# Substitutions in a nanobody designed against a probable Fe(2+)-trafficking protein

The starting design was a 120-residue nanobody (VHH), modelled with all three CDR loops and part of its framework against the helices and loops of a probable Fe(2+)-trafficking protein from Pseudomonadota.

Starting design: QVQLVESGGGMVQPGGSLRLSCAASGFTSIPDFMSWVRRAPGKGPEWVSYINIENGATIYADSVKGRFTISRDNAKNTLYLQMNSLKPEDTALYYCARINPYISDGAVYWGQGTQVTVSS

Target: MGRIVNCIKLKRELAGLDNIPYPGLLGERIFNNVSKEAWQEWINIQTRLINENRLNLADQKSREFLKNKMETFLFEDQNIEIDGYTPLSND

All structures and binding changes were computed, and none was measured in the laboratory. Residues are numbered sequentially along each chain, not by an antibody scheme.

The binder's Phe33, Tyr50 and Ile99 gathered around target Leu57, while its Tyr102 lay against target Tyr22 and Met70 and hydrogen-bonded to target Trp42 and Gln46. From the framework, Trp47 and Trp110 met target Asn56 and Ala58, respectively, and Asp62 formed a salt bridge with target Arg54. Each variant was made from the running best, initially this design, and compared with it.

## 1. Positions 52 and 102

This variant had tyrosine in place of Asn52 (CDR2), which grazed target Ile43 and Gln46, and asparagine in place of Tyr102 (CDR3), which hydrogen-bonded to target Trp42 and Gln46. Predicted binding was essentially unchanged. Asn102 lost the bond to target Trp42 but kept the other contacts. Tyr52 now rested on target Ile43, and Ile103 on target Pro23, perhaps compensating.

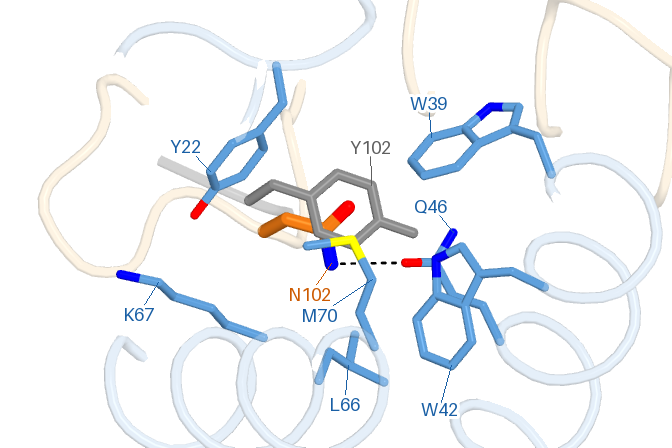
Asparagine (orange) in place of Tyr102 (gray), with target residues including Tyr22, Trp42 and Gln46 (blue). Only one of the repeated predictions is pictured each time, with dashes for its possible hydrogen bonds; some don't hold up in repeat predictions, and the text doesn't count them.

## 2. Positions 33 and 50

Tyrosine went in place of Phe33 (CDR1), which contacted target Gln46, Ile50 and Leu57, and valine in place of Tyr50 (CDR2), which lay against target Leu57 and hydrogen-bonded to its backbone. The pair was computed to be unfavorable. No reliable binding geometry emerged, but either substitution could have disturbed the nonpolar packing around that leucine.

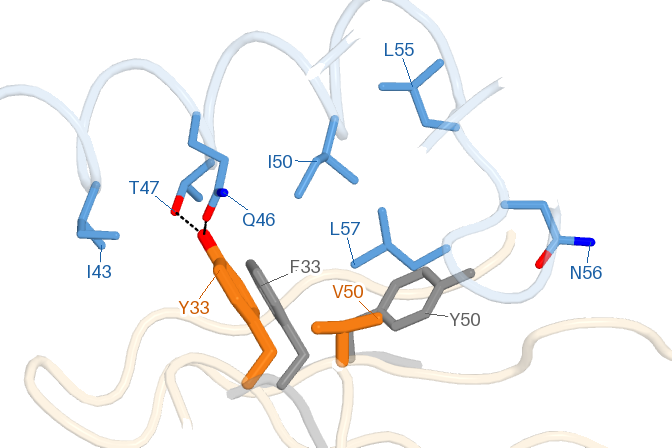
Tyrosine in place of Phe33 and valine in place of Tyr50, near target Ile50 and Leu57.

## 3. Positions 31 and 50

Tryptophan stood in place of Pro31 (CDR1), a neighbor of target Pro21, and phenylalanine in place of Tyr50, hydrogen-bonded to target Leu57. Binding was expected to stay about level. The binder shifted, with Trp31 reaching target Pro21 and Trp39. Phe50 gave up the hydrogen bond but still covered target Leu57, suggesting that the ring mattered more than its hydroxyl.

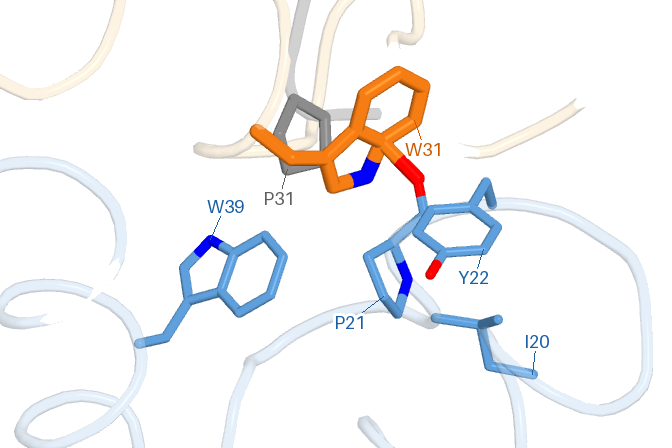
Tryptophan in place of Pro31, with target Pro21 and Trp39.

## 4. Positions 33 and 50

Arginine in place of Phe33 and phenylalanine in place of Tyr50 altered two residues touching target Leu57. The result was a predicted loss, without a dependable model of the complex. Since variant 3 tolerated Phe50, the likelier cause was arginine's charge beside target Ile50 and Leu57.

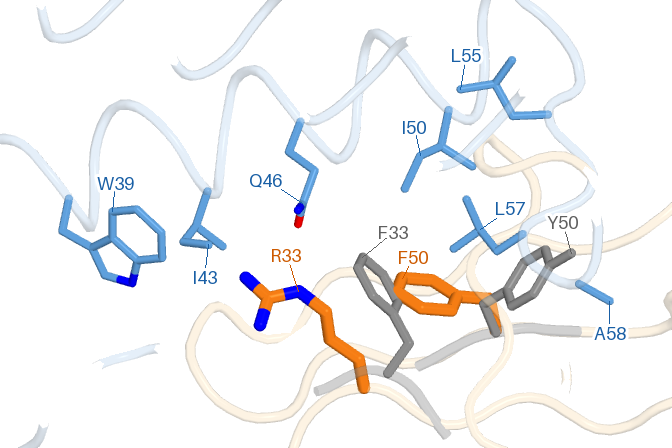
Arginine in place of Phe33 and phenylalanine in place of Tyr50, overlaid on the earlier pose near target Ile50 and Leu57.

## 5. Positions 57 and 101

The substitutions were asparagine in place of Ala57 (CDR2), which brushed target Thr47, and tryptophan in place of Pro101 (CDR3), in light contact with target Gln46, Arg63 and Leu66. This variant was expected to be a weaker binder, and its placement was uncertain. Tryptophan may have crowded the site, or the loop may have needed proline's rigidity.

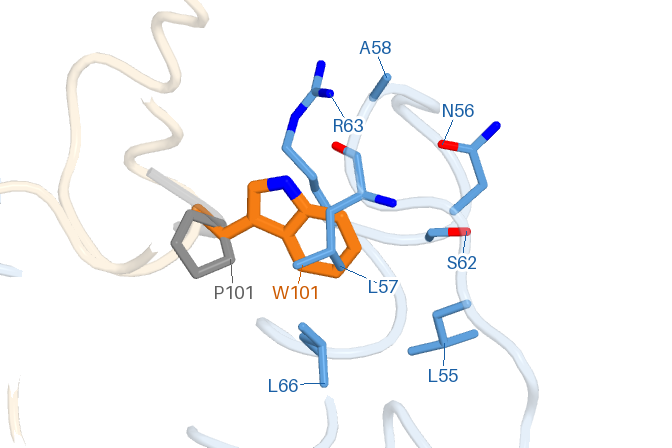
Tryptophan in place of Pro101, overlaid on the earlier pose near target Arg63 and Leu66.

## 6. Positions 100 and 107

CDR3 received aspartate in place of Asn100, which skimmed target Tyr22 and Arg63, and glutamine in place of Ala107, which sat against that arginine. Together they were computed to be unfavorable. With no trustworthy pose, the cause was unclear, but offering the arginine polar partners evidently did not suffice.

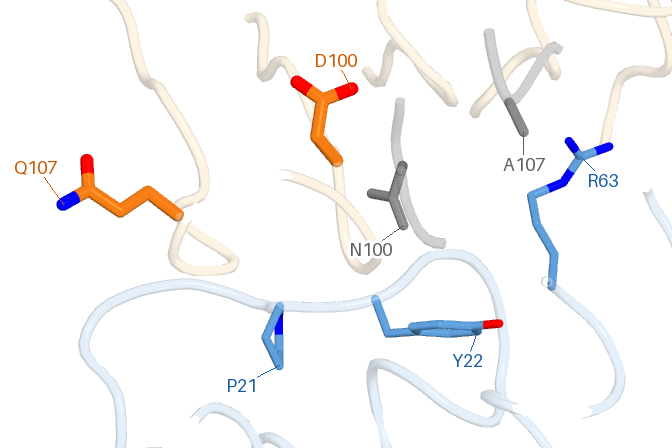
Aspartate in place of Asn100 and glutamine in place of Ala107, with target Tyr22 and Arg63.

## 7. Positions 31 and 59

Isoleucine went in place of Pro31, beside target Pro21, and serine in place of Ile59 (CDR2), which covered target Thr47 and Ile50. Neither a gain nor a loss was predicted. In a shifted pose, Ser59 made no lasting contact, but Ile31 met target Leu57 and Tyr102 added target Leu66, possibly balancing the missing packing.

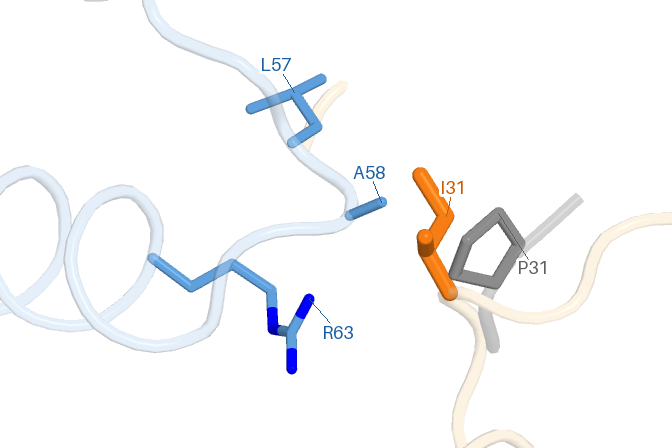
Isoleucine in place of Pro31 near target Leu57, with the old binder overlaid on the new pose.

## 8. Positions 99 and 104

CDR3 carried leucine in place of Ile99, against target Leu57, and threonine in place of Ser104, which scarcely reached target Arg63. Computed binding hardly moved. The binder shifted, with Leu99 keeping the old contact, Thr104 meeting target Arg63, Glu64 and Lys67, and Ile103 meeting target Pro23. The loop also gained backbone hydrogen bonds to target Arg63. These added contacts did not explain the flat outcome.

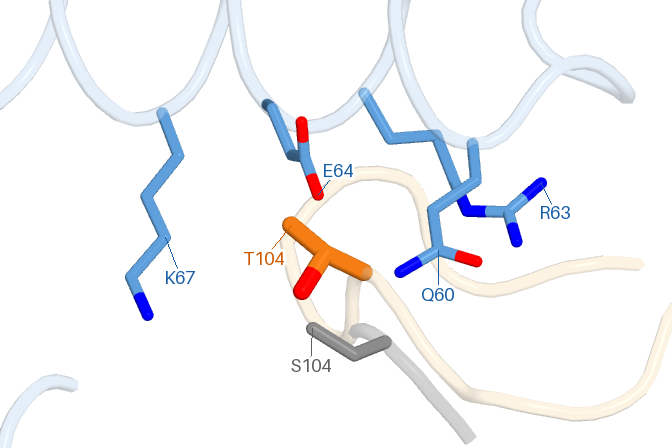
Threonine in place of Ser104, with target Arg63, Glu64 and Lys67.

## 9. Positions 50 and 54

Valine in place of Tyr50 and lysine in place of Glu54 replaced CDR2 residues that hydrogen-bonded to target Leu57 and Trp39, respectively. A predicted loss followed, with no well-defined pose. Valine was probably too short to substitute for the ring, although lysine may have contributed.

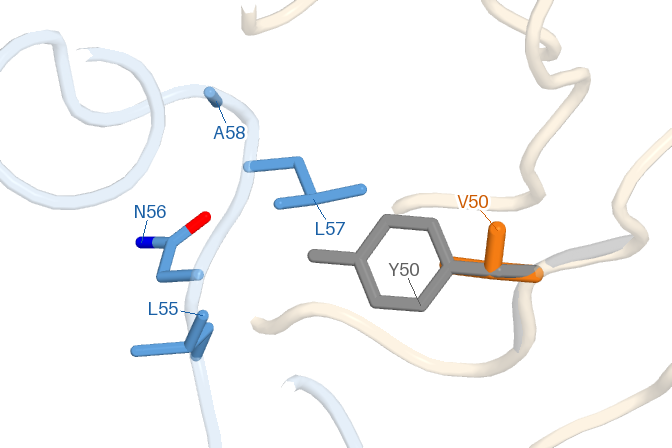
Valine in place of Tyr50, overlaid on the earlier pose near target Leu55 and Leu57.

## 10. Positions 29 and 102

Glycine stood in place of Ser29 (CDR1), which had no consistent contact, and lysine in place of Tyr102, which lay among target Tyr22, Trp42, Gln46 and Met70. A weaker binder was expected, and it could not be placed reliably. Because variant 1 tolerated Asn102, lysine's charge or glycine's flexibility seemed a likelier cause than ring removal alone.

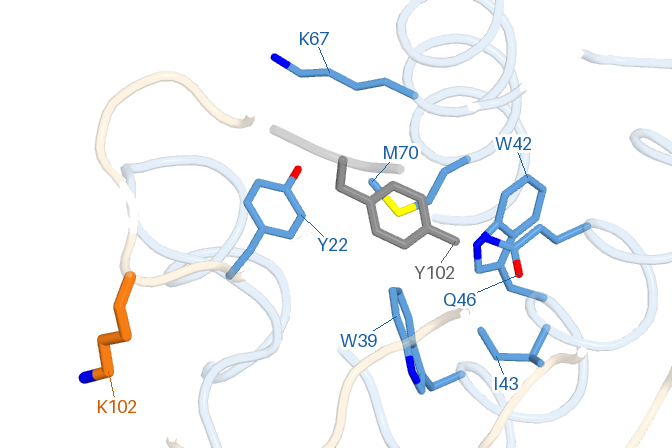
Lysine in place of Tyr102, overlaid on the earlier pose among target Tyr22, Trp42 and Met70.

## 11. Positions 50 and 101

Valine in place of Tyr50, the partner of target Leu57, accompanied phenylalanine in place of Pro101, which grazed target Gln46, Arg63 and Leu66. The combination was computed to be unfavorable and left the geometry unresolved. Lost packing at 50 and excess bulk at 101 were both plausible causes.

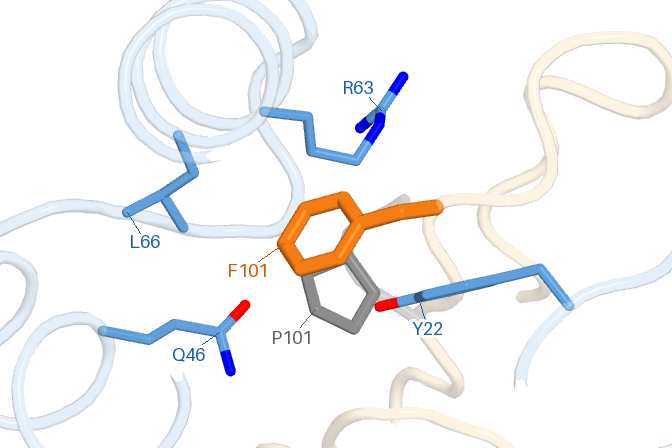
Phenylalanine in place of Pro101, with target Gln46, Arg63 and Leu66.

## 12. Positions 29 and 103

Tyrosine went in place of Ser29, which lacked a steady partner, and arginine in place of Ile103 (CDR3), which brushed target Arg63. This gave a predicted gain and became the running best. The binder shifted, bringing Tyr29 against target Tyr22 and Pro23, Arg103 against that same proline, and Pro101 and Tyr102 against target Leu66. Aromatic rings pack well on proline, so fuller coverage of this target loop probably helped, though neither substitution was tested alone.

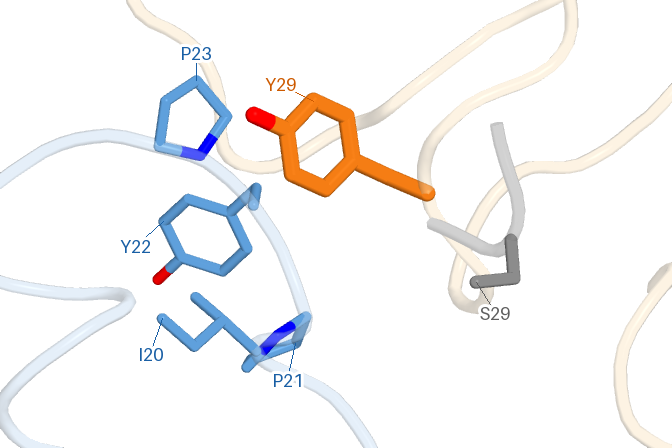
Tyrosine in place of Ser29 near target Tyr22 and Pro23, with the old binder overlaid on the new pose.

## 13. Positions 29 and 50

Phenylalanine stood in place of Tyr29, against target Tyr22 and Pro23, and valine in place of Tyr50, which now contacted target Ile50 and Leu57 and hydrogen-bonded to the target backbone at Leu55 and Leu57. The predicted loss was large, and no credible pose remained. Valine, which could supply neither the ring nor those bonds, was the more likely cause.

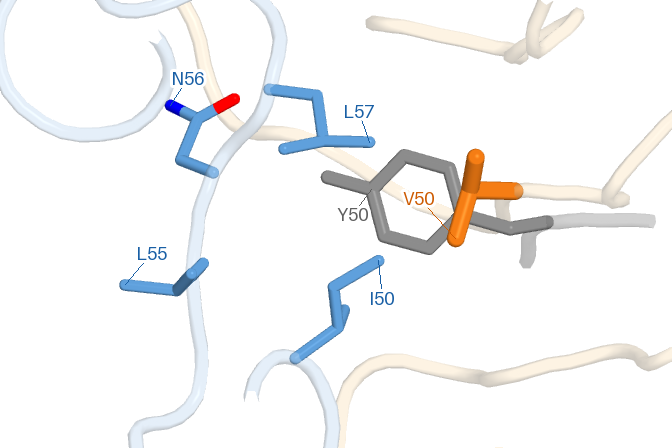
Valine in place of Tyr50, with target Ile50, Leu55 and Leu57.

## 14. Positions 52 and 57

Serine went in place of both Asn52, lightly touching target Ile43 and Gln46, and Ala57, lightly touching target Thr47. The pair was computed to be unfavorable. Ser57 settled on target Thr47, Glu54 met target Ile43, and Asn55 hydrogen-bonded to target Asn44. However, Glu54, Arg103 and Trp110 lost their respective contacts with target Trp39, Pro23 and Ala58. A closer CDR2 fit may have come at a cost elsewhere.

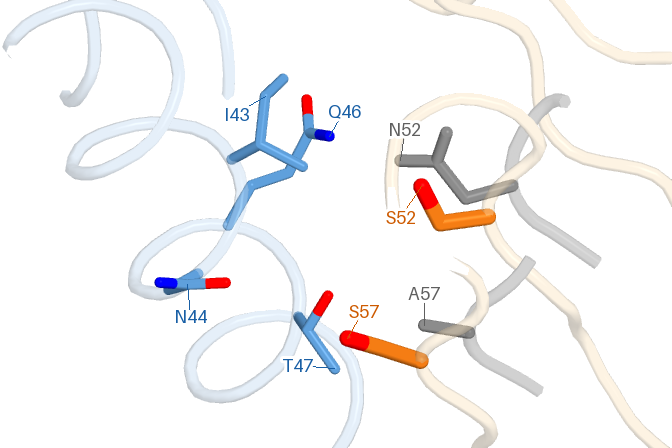
Serine in place of Asn52 and Ala57, with target Ile43, Asn44 and Thr47.

## 15. Positions 59 and 100

This variant had tryptophan in place of Ile59, resting on target Thr47, Ile50 and Asn51, and isoleucine in place of Asn100, skimming target Pro21, Tyr22 and Arg63. It was expected to be a much weaker binder, with no settled orientation. Tryptophan may have been too large against the helix, or Asn100 may have supported the shape of CDR3.

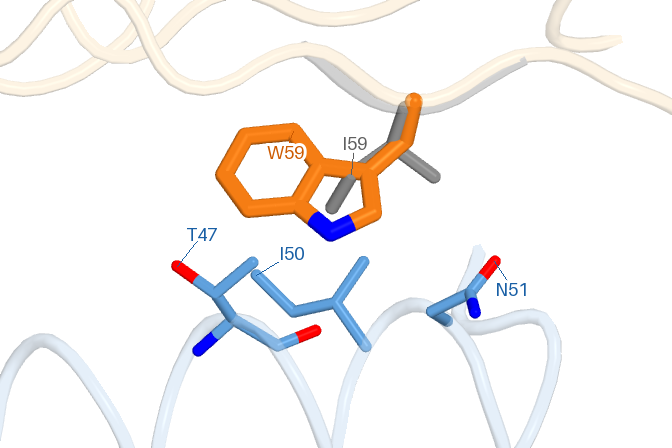
Tryptophan in place of Ile59, overlaid on the earlier pose near target Thr47, Ile50 and Asn51.

## 16. Positions 33 and 103

Asparagine went in place of Phe33, against target Gln46, Ile50 and Leu57, and lysine in place of Arg103, against target Pro23. These were computed to be strongly unfavorable, and the complex was poorly defined. Lysine preserved the charge, so suspicion fell mainly on the small polar residue facing a nonpolar patch.

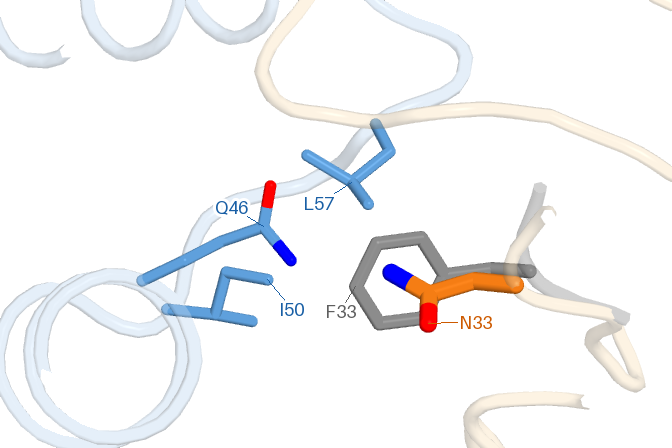
Asparagine in place of Phe33, overlaid on the earlier pose near target Gln46, Ile50 and Leu57.

## 17. Positions 29 and 31

CDR1 received phenylalanine in place of Tyr29, against target Tyr22 and Pro23, and threonine in place of Pro31, by then without a stable contact. Expected to be a stronger binder, this variant became the running best. Phe29 spanned target Pro21 to Pro23. Thr31 met target Pro21, Tyr22 and Trp39 and hydrogen-bonded to the backbone of that proline. The binder's Pro31 could not donate such a bond, which may explain part of the gain.

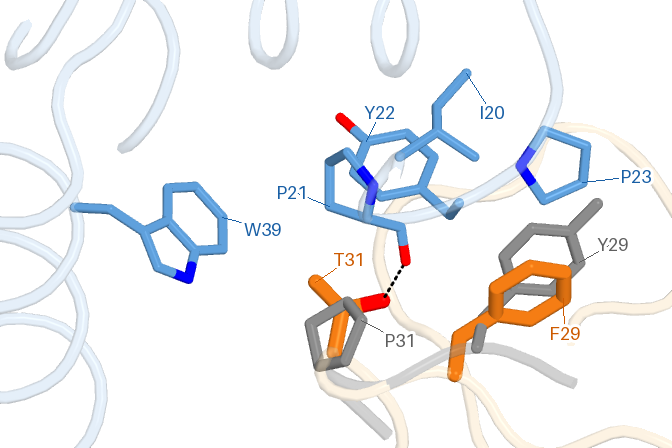
Phenylalanine in place of Tyr29 and threonine in place of Pro31, with target Pro21, Tyr22, Pro23 and Trp39.

## 18. Positions 29 and 101

Lysine stood in place of Phe29, which covered target Pro21 to Pro23, and glutamate in place of Pro101, which contacted target Leu66. A large loss was predicted. No pose could be trusted, but both substitutions put charges where nonpolar contacts had been, probably a poor match.

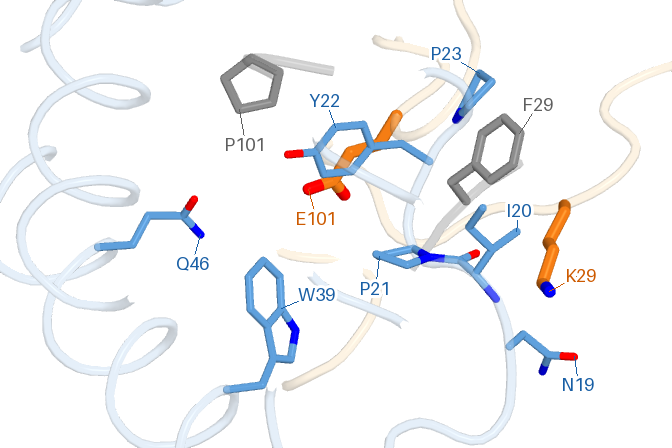
Lysine in place of Phe29 and glutamate in place of Pro101, overlaid on the earlier pose with target Pro21, Tyr22, Pro23 and Gln46.

## 19. Positions 29 and 54

Leucine went in place of Phe29, on target Pro21 to Pro23, and serine in place of Glu54, which hydrogen-bonded to target Trp39 and touched target Ile43. The pair was computed to be favorable and was carried forward. Leu29 kept only target Tyr22 and Ser54 had no regular partner, but Ile30 gained contacts with target Leu17 and Pro21. Smaller side chains may have let CDR1 settle closer, though their separate effects were unknown.

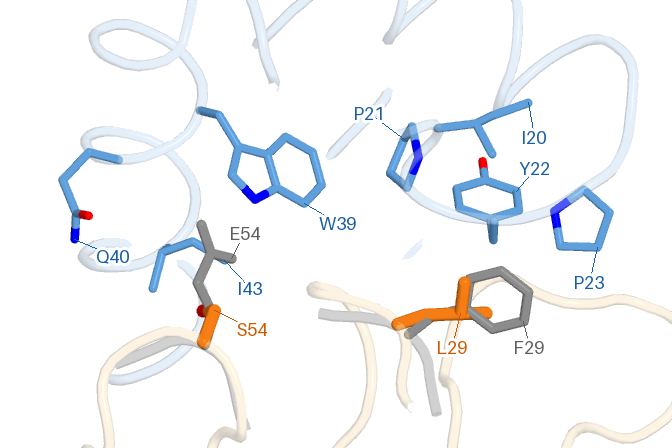
Leucine in place of Phe29 and serine in place of Glu54, with target Tyr22, Trp39 and Ile43.

## The overall best design

Variant 19 was the overall best and was expected to be a far stronger binder than the start. It carried Leu29, Thr31, Ser54 and Arg103, and its interface was modelled with confidence.

Final design: QVQLVESGGGMVQPGGSLRLSCAASGFTLITDFMSWVRRAPGKGPEWVSYINISNGATIYADSVKGRFTISRDNAKNTLYLQMNSLKPEDTALYYCARINPYRSDGAVYWGQGTQVTVSS

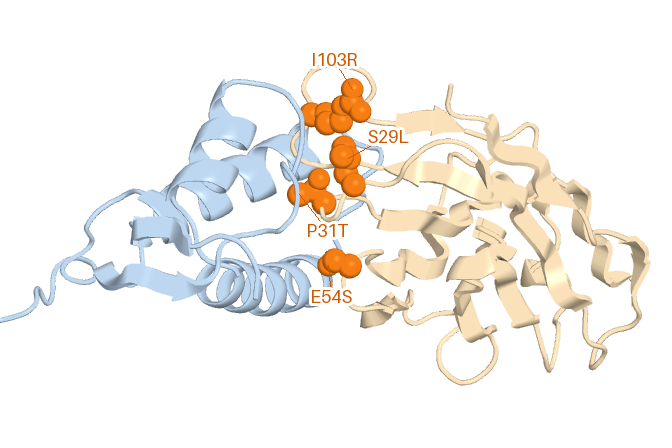
The final complex, with the target pale blue, the binder pale orange and side chains that differ from the start as orange spheres.

## What the target wants from a binder

The predictions favored a nonpolar cluster around target Ile50 and Leu57, built from the binder's Phe33, an aromatic ring at 50 and aliphatic residues at 59 and 99. Tyr102 engaged target Tyr22, Trp42, Gln46 and Met70, while framework Trp47, Asp62 and Trp110 flanked the target loop from Arg54 to Ala58. Phe50, Ser59, Leu99 and Asn102 were each tolerated in one pairing.

Every predicted gain involved the target's Pro21 to Pro23 loop. The favored arrangement there had hydrophobic side chains at binder positions 29 and 30, a small hydrogen-bond donor at 31 and arginine at 103.

The predictions argued against valine at 50, more polar replacements for Phe33, bulk at 59 or 101, replacement of Asn100, and charge at 29, 101 or 102. Because all substitutions came in pairs, these single-position preferences remain inferences.